# Variants of a minibinder against a Bradyrhizobium GIY-YIG nuclease family protein

The target was a GIY-YIG nuclease family protein from Bradyrhizobium.

Target sequence: MALKLPRGAEREYLAIYGIVAVYVGALPSDESVVGFSRDLLHSLLTLRRQWRGLRISCAYWARDRSEARLIATEVNARLLRHPERRVLLADAKTAQRQIENTAAHMGIPLTDHQTVLMRTRSAVAFIEERIAQAQAAGELHEFNRSFRAWRLEAKQLGRGMSYSEARARLRKNLFRQILTSEVQIGSERIFPPLPGIDFSVPG

Starting binder sequence: MPSEEESRRAKEELERIADEIFREAREKGWSLKRLLKKLAKEANKYDPKLDPEKEREIFQELQARIEEYLR

All structures and binding effects described here were computed, and none was measured in an experiment.

## 1. Q63W

The first design made the edit Q63W in binder helix 3, where glutamine had rested against target R81 and hydrogen-bonded to its backbone. It was predicted to destabilize the complex severely, so the starting design remained the running best. The variant could not be placed reliably on the target. The bulky indole may have been hard to accommodate beside this target loop.

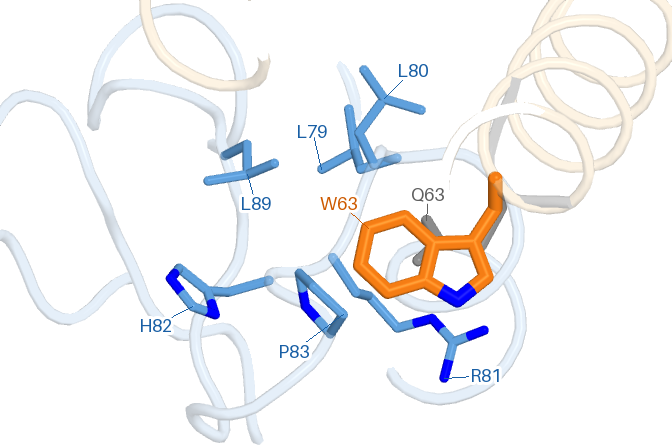
Q63W laid onto the earlier pose near target L80, R81 and P83, with the old side chain in gray, the new one in orange and target residues in blue. In every panel, a dashed line is a polar contact in that particular model; only those that persist from model to model count as bonds in the text.

## 2. P48V

P48V replaced a proline in binder helix 2 that only grazed target R97. The edit was expected to hurt binding relative to the start and was dropped. Valine made a similarly faint contact with target N101, an exchange too small to explain the result.

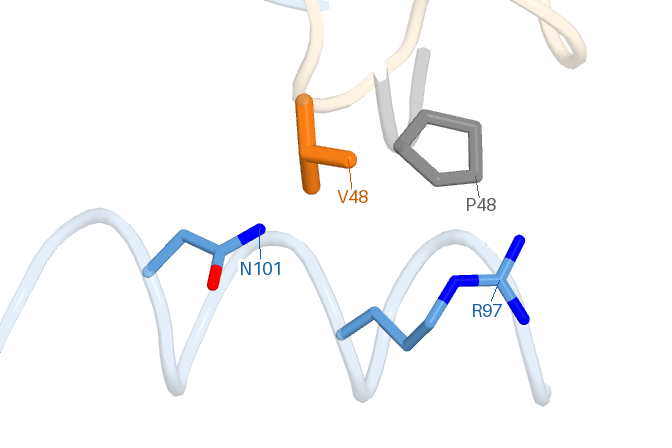
P48V beside target R97 and N101.

## 3. L36V

L36V shortened a helix 2 leucine that lay against target H82, P83 and L89. Strong destabilization was predicted, and the starting design stayed in place. No dependable binding arrangement emerged. Valine is also hydrophobic, but it branches closer to the backbone and probably lacked the reach to fill this patch.

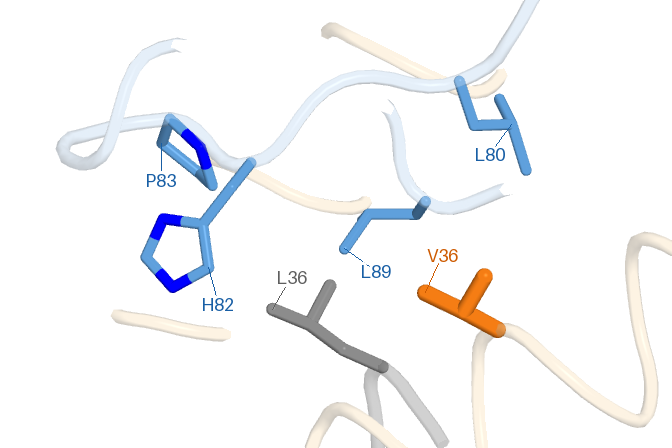
L36V with target L80, H82, P83 and L89.

## 4. L70M

Near the end of binder helix 3, L70M changed a leucine that touched target P83. This design was predicted to stabilize the complex and became the running best. Methionine kept the P83 contact and also reached target E84, suggesting that a longer, flexible side chain followed the loop more closely. Elsewhere, binder N44 gained contact with target D91, while binder D47 lost its salt bridge to target R97 and binder F59 lost contact with target L79.

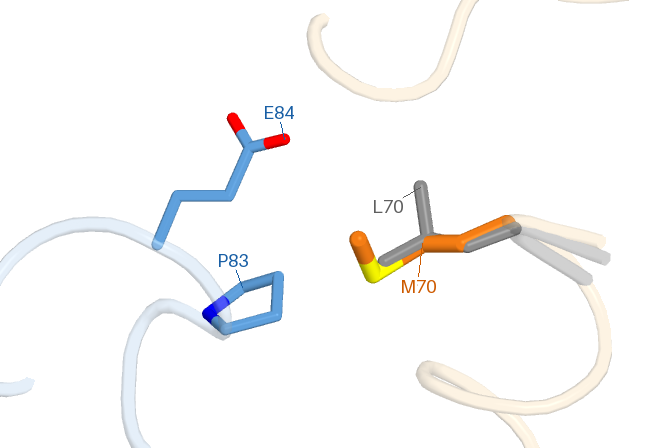
L70M next to target P83 and E84.

## 5. Q63Y

With M70 carried forward, Q63Y replaced the glutamine that touched target R81 and bonded to its backbone. Predicted stability was essentially unchanged, and glutamine was retained. Tyrosine leaned on target P83 instead, and binder F59 regained target L79. The added packing may have offset the missing hydrogen bond.

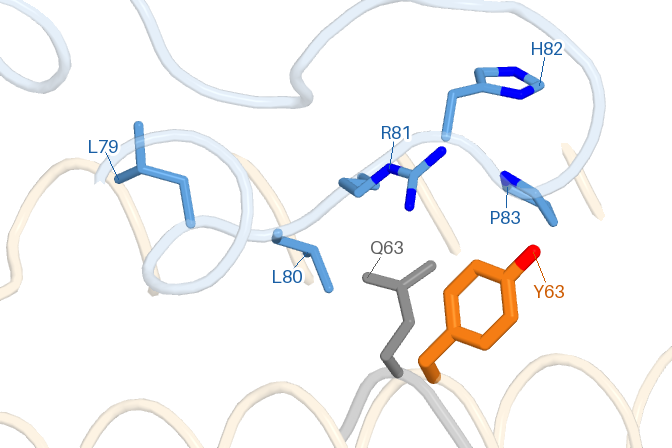
Q63Y along the target loop from L79 to P83.

## 6. N44I

In the running best, binder N44 in helix 2 touched target D91 and hydrogen-bonded to both the D91 backbone and target T94. The edit N44I was expected to hurt binding greatly and was not kept. Isoleucine merely brushed T94. Its side chain cannot form hydrogen bonds, which probably left this polar site poorly matched.

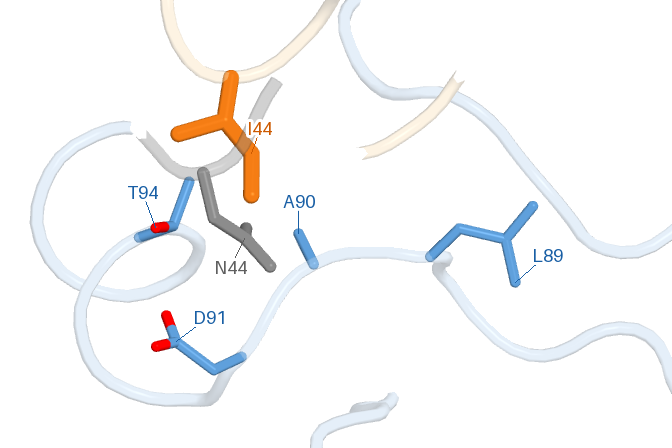
N44I with target L89, A90, D91 and T94.

## 7. L36H

L36H put an imidazole in place of the leucine lying against target H82, P83 and L89. The edit was predicted to destabilize the complex and was set aside. The binder shifted, with histidine meeting target L80 and L89. Binder L32 and I66 gained contacts, but binder A40 and N44 parted from target L89 and D91, respectively. A flat, polar ring apparently could not reproduce the fit of leucine.

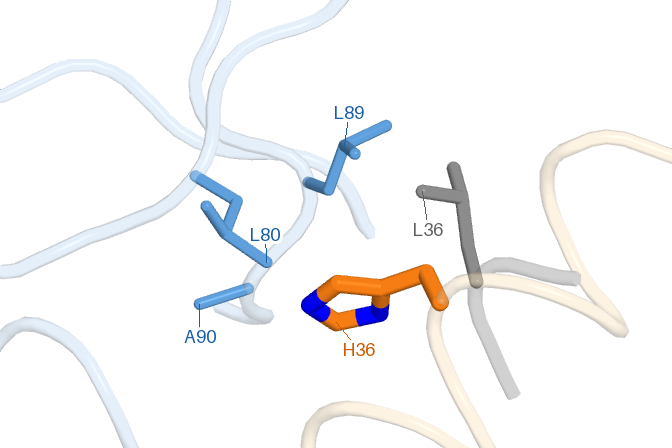
L36H near target L80, L89 and A90, with the old binder laid onto the new pose.

## 8. N44F

N44F substituted an aromatic ring for the amide that bonded to target T94 and the D91 backbone. The prediction was a large destabilization, so asparagine stayed. The binder's placement was too uncertain to assign contacts. Together with N44I, the result suggested that this site preferred a compact polar group to a hydrophobic one.

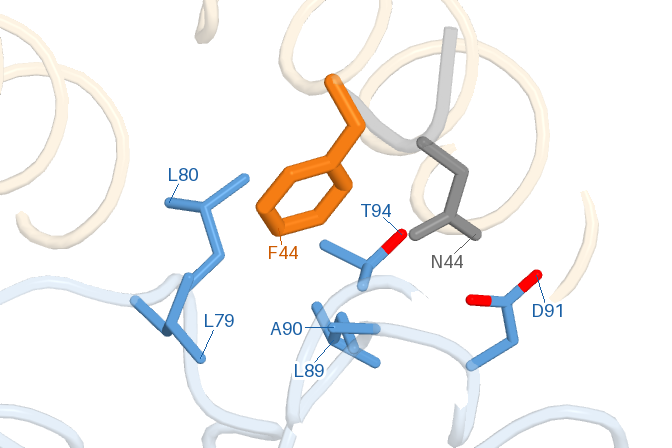
N44F among target L80, L89, D91 and T94.

## 9. P48A and R56M

P48A replaced the proline that now touched target N101, and R56M removed a helix 3 arginine that formed a salt bridge with target E74. Together they were expected to hurt binding badly, and neither was kept. No reliable model of the complex resulted. Loss of the charge pair was a plausible cause, but neither edit was tested alone.

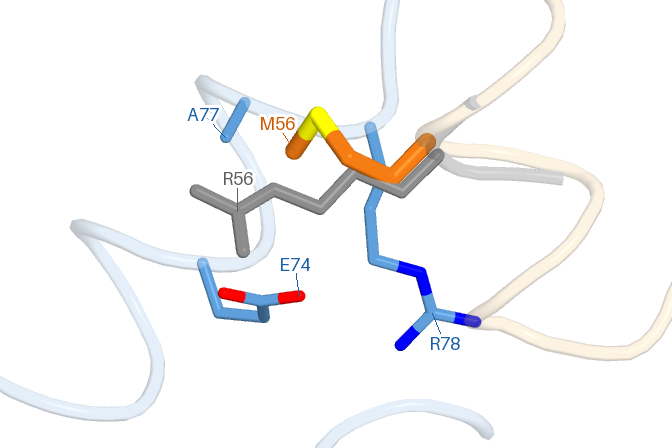
R56M laid onto the earlier pose near target E74, A77 and R78.

## 10. P48W

P48W exchanged the same proline, next to target N101, for a much larger residue. It was expected neither to help nor to hurt, and the running best stood. Tryptophan found no consistent partner. Binder Y46 gained contact with target R97, and binder N44 traded its earlier hydrogen bonds for one to the target L89 backbone. Proline therefore appeared dispensable, although the contacts did not explain why tryptophan was tolerated and valine was not.

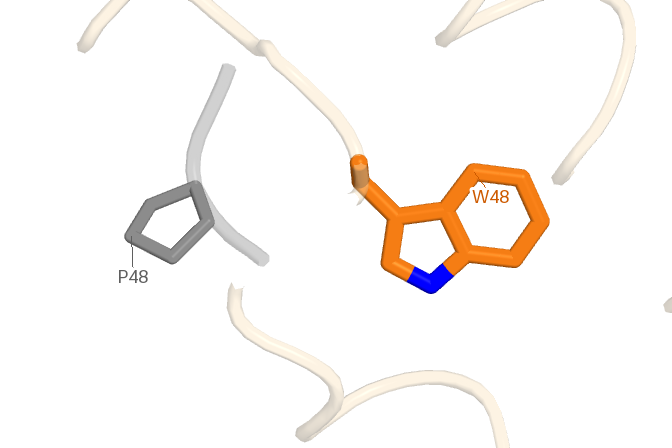
P48W with the old binder laid onto the new pose and no target residue close enough to draw.

## 11. F59K

F59K replaced a helix 3 phenylalanine that sat against target R78 and L80. The edit was predicted to stabilize the complex greatly and joined M70 in the running best. Lysine kept the L80 contact and hydrogen-bonded to the R78 backbone. Binder L39 and A43 also closed onto target L80, while binder N44 switched its hydrogen bonding from target D91 and T94 to the L89 backbone.

Lysine combines a slim hydrocarbon stem with an amine that can donate to backbone carbonyls. That bond, or closer seating of helix 2 once the ring was gone, may have produced the gain.

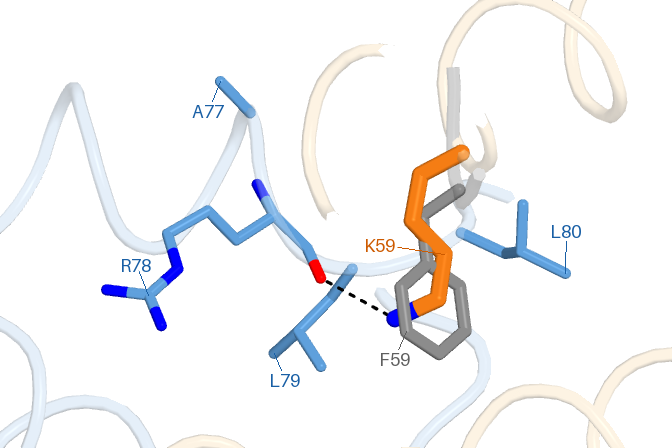
F59K beside target A77, R78, L79 and L80.

## 12. D47N and E55Q

D47N and E55Q turned two binder acids into amides. D47 in helix 2 had no lasting target contact, whereas E55 in helix 3 lay against target R78, formed a salt bridge with it and hydrogen-bonded to target Q98. The pair was expected to help binding, and both edits entered the running best.

Binder N47 bonded to the target R78 backbone, and binder Q55 kept the R78 packing and the Q98 bond without the salt bridge. Binder K59 moved its backbone bond from target R78 to N76, and binder M1 reached target H105. Amides can donate hydrogen bonds where carboxylates cannot, which may have suited this backbone, but the contribution of each edit was not isolated.

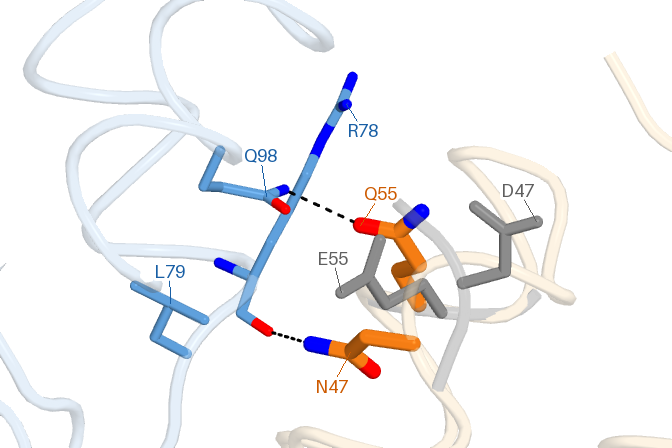
D47N and E55Q with target R78, L79 and Q98.

## 13. P52T and Q63Y

In helix 3, P52T replaced a proline resting on target R78 and H105, while Q63Y replaced the glutamine bonded to the target R81 backbone. Severe destabilization was predicted, and both edits were dropped. Threonine touched and hydrogen-bonded to R78 but left H105, while tyrosine kept the R81 contacts and added target L80. Binder N47 and Q55 lost their bonds to target R78 and Q98, respectively. The earlier neutrality of Q63Y cast suspicion on P52T, although that comparison involved a different background.

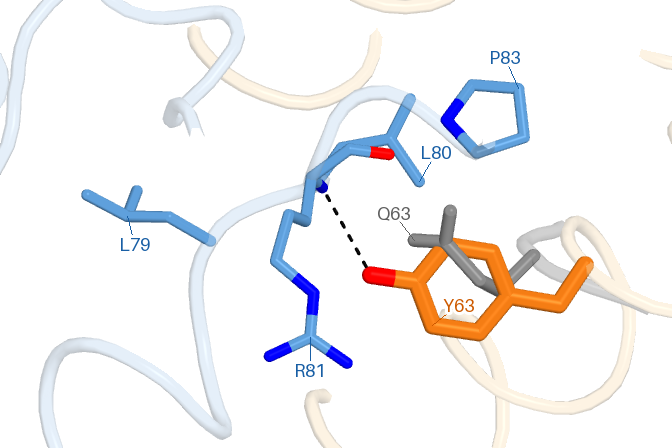
Q63Y near target L79, L80, R81 and P83.

## 14. K59S

K59S shortened the lysine that ran along target A77 to L80 and bonded to the N76 and L79 backbones, close to the like charge of target R81. The complex was predicted to be about as stable as before, and lysine was retained. Serine bonded to the target R78 backbone, and packing on target L80 passed from binder A43 and L62 to I66. A positive charge thus seemed unnecessary at this position.

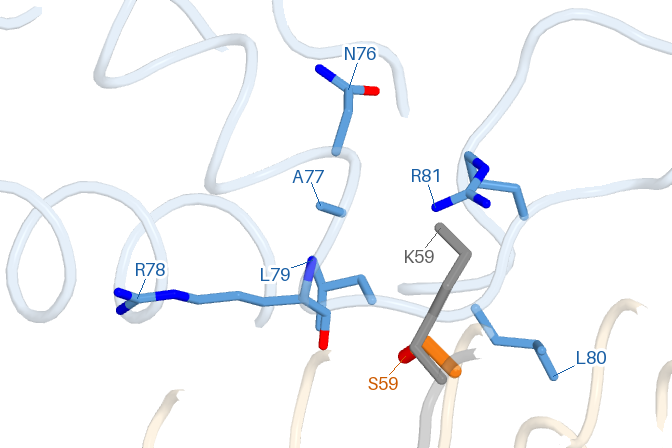
K59S along target residues N76 to R81.

## 15. P52Y

P52Y placed an aromatic residue where proline had met target R78 and H105. No appreciable change in binding was expected, so the running best was kept. Tyrosine preserved both contacts, added target T102 and bonded to R78 through its own backbone. A ring that still reached H105 may have been sufficient, with the extra contacts bringing no evident benefit.

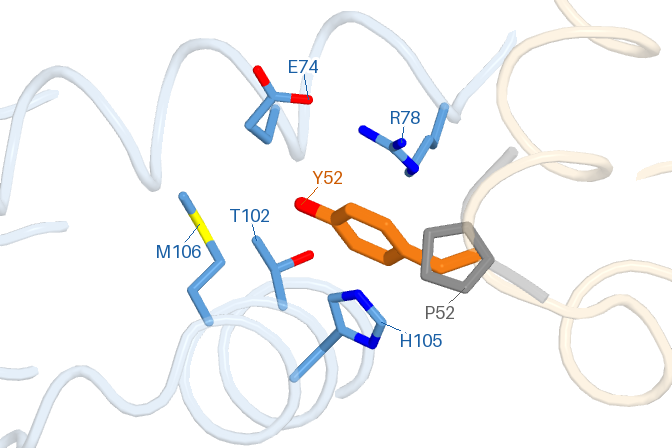
P52Y with target R78, T102 and H105.

## 16. L36K and L39V

L36K and L39V altered two helix 2 leucines, the first lying against target H82, P83 and L89 and the second against target L80. The design was predicted to destabilize the complex and was not adopted. Lysine held H82 and L89 but lost P83, and valine scarcely reached L80. Binder A43 and L62 also left target L80, although binder Q63 and I66 moved onto it. Poorer hydrophobic coverage of the loop was a likely cause, to which either edit could have contributed.

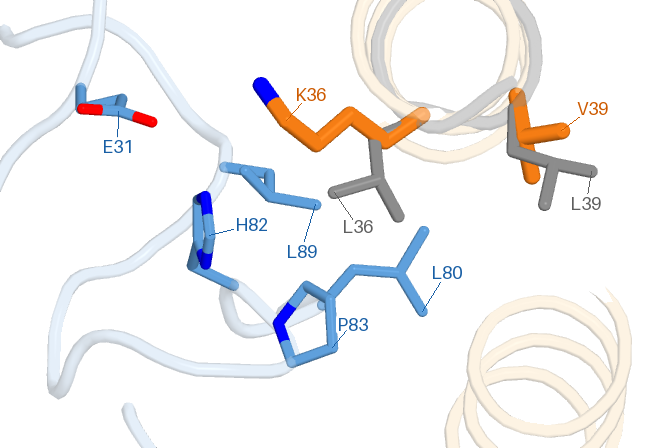
L36K and L39V with target L80, H82, P83 and L89.

## 17. A40M and K59Y

A40M enlarged a helix 2 alanine touching target L89, and K59Y replaced the lysine bonded to the target N76 and L79 backbones. The predicted effect on stability was neutral, and neither edit was retained. Methionine spread across target D30, E31 and L89 to D91, while tyrosine lay on target R78 to L80 without the lysine's hydrogen bonds. Binder N44 and N47 also lost their bonds to the target backbone. Broader packing may have balanced the polar losses, but the separate effects remained unknown.

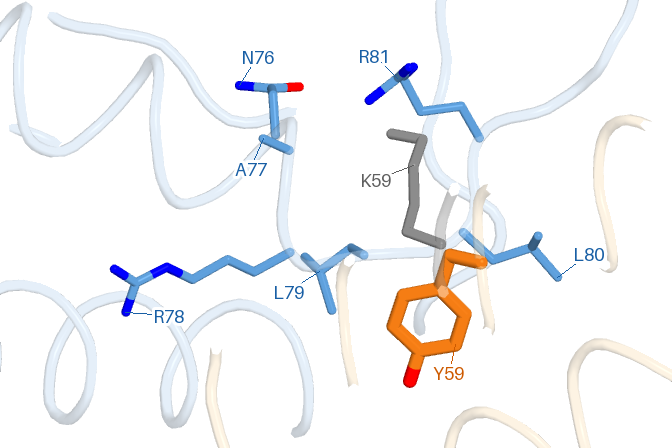
K59Y beside target residues N76 to R81.

## The overall best design and what the predictions favored

Design 12 was the overall best, carrying L70M, F59K, D47N and E55Q. Its complex was predicted to be far more stable than that of the starting binder, and its interface was modelled with confidence.

Final binder sequence: MPSEEESRRAKEELERIADEIFREAREKGWSLKRLLKKLAKEANKYNPKLDPEKQREIKQELQARIEEYMR

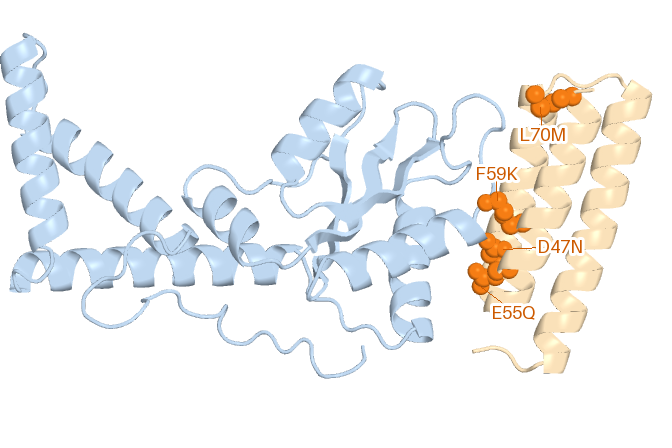
The whole final complex, with the target in pale blue, the binder in pale orange and side chains that differ from the start as orange spheres.

The predictions favored a binder whose helices 2 and 3 covered target L80, P83 and L89 with nonpolar side chains while hydrogen-bonding to the nearby backbone. On the binder, leucine was preferred at position 36 and methionine at 70, with L39, A40, A43, L62 and I66 completing the packing. Amides at binder positions 44, 47 and 63 supplied bonds to the target backbone, and another at 55 engaged target Q98. Binder position 59 favored lysine over phenylalanine, and serine, also a hydrogen-bond donor, served about as well. Proline or tyrosine at binder position 52 spanned target R78 and H105, while binder R56 paired with target E74.

The predictions disfavored valine or histidine at binder position 36, hydrophobic replacements at 44, valine at 48 and tryptophan at 63. The pairs P48A with R56M, P52T with Q63Y, and L36K with L39V were also expected to hurt, though no single edit in them could be blamed. Larger side chains that added contacts did not reliably improve predicted binding.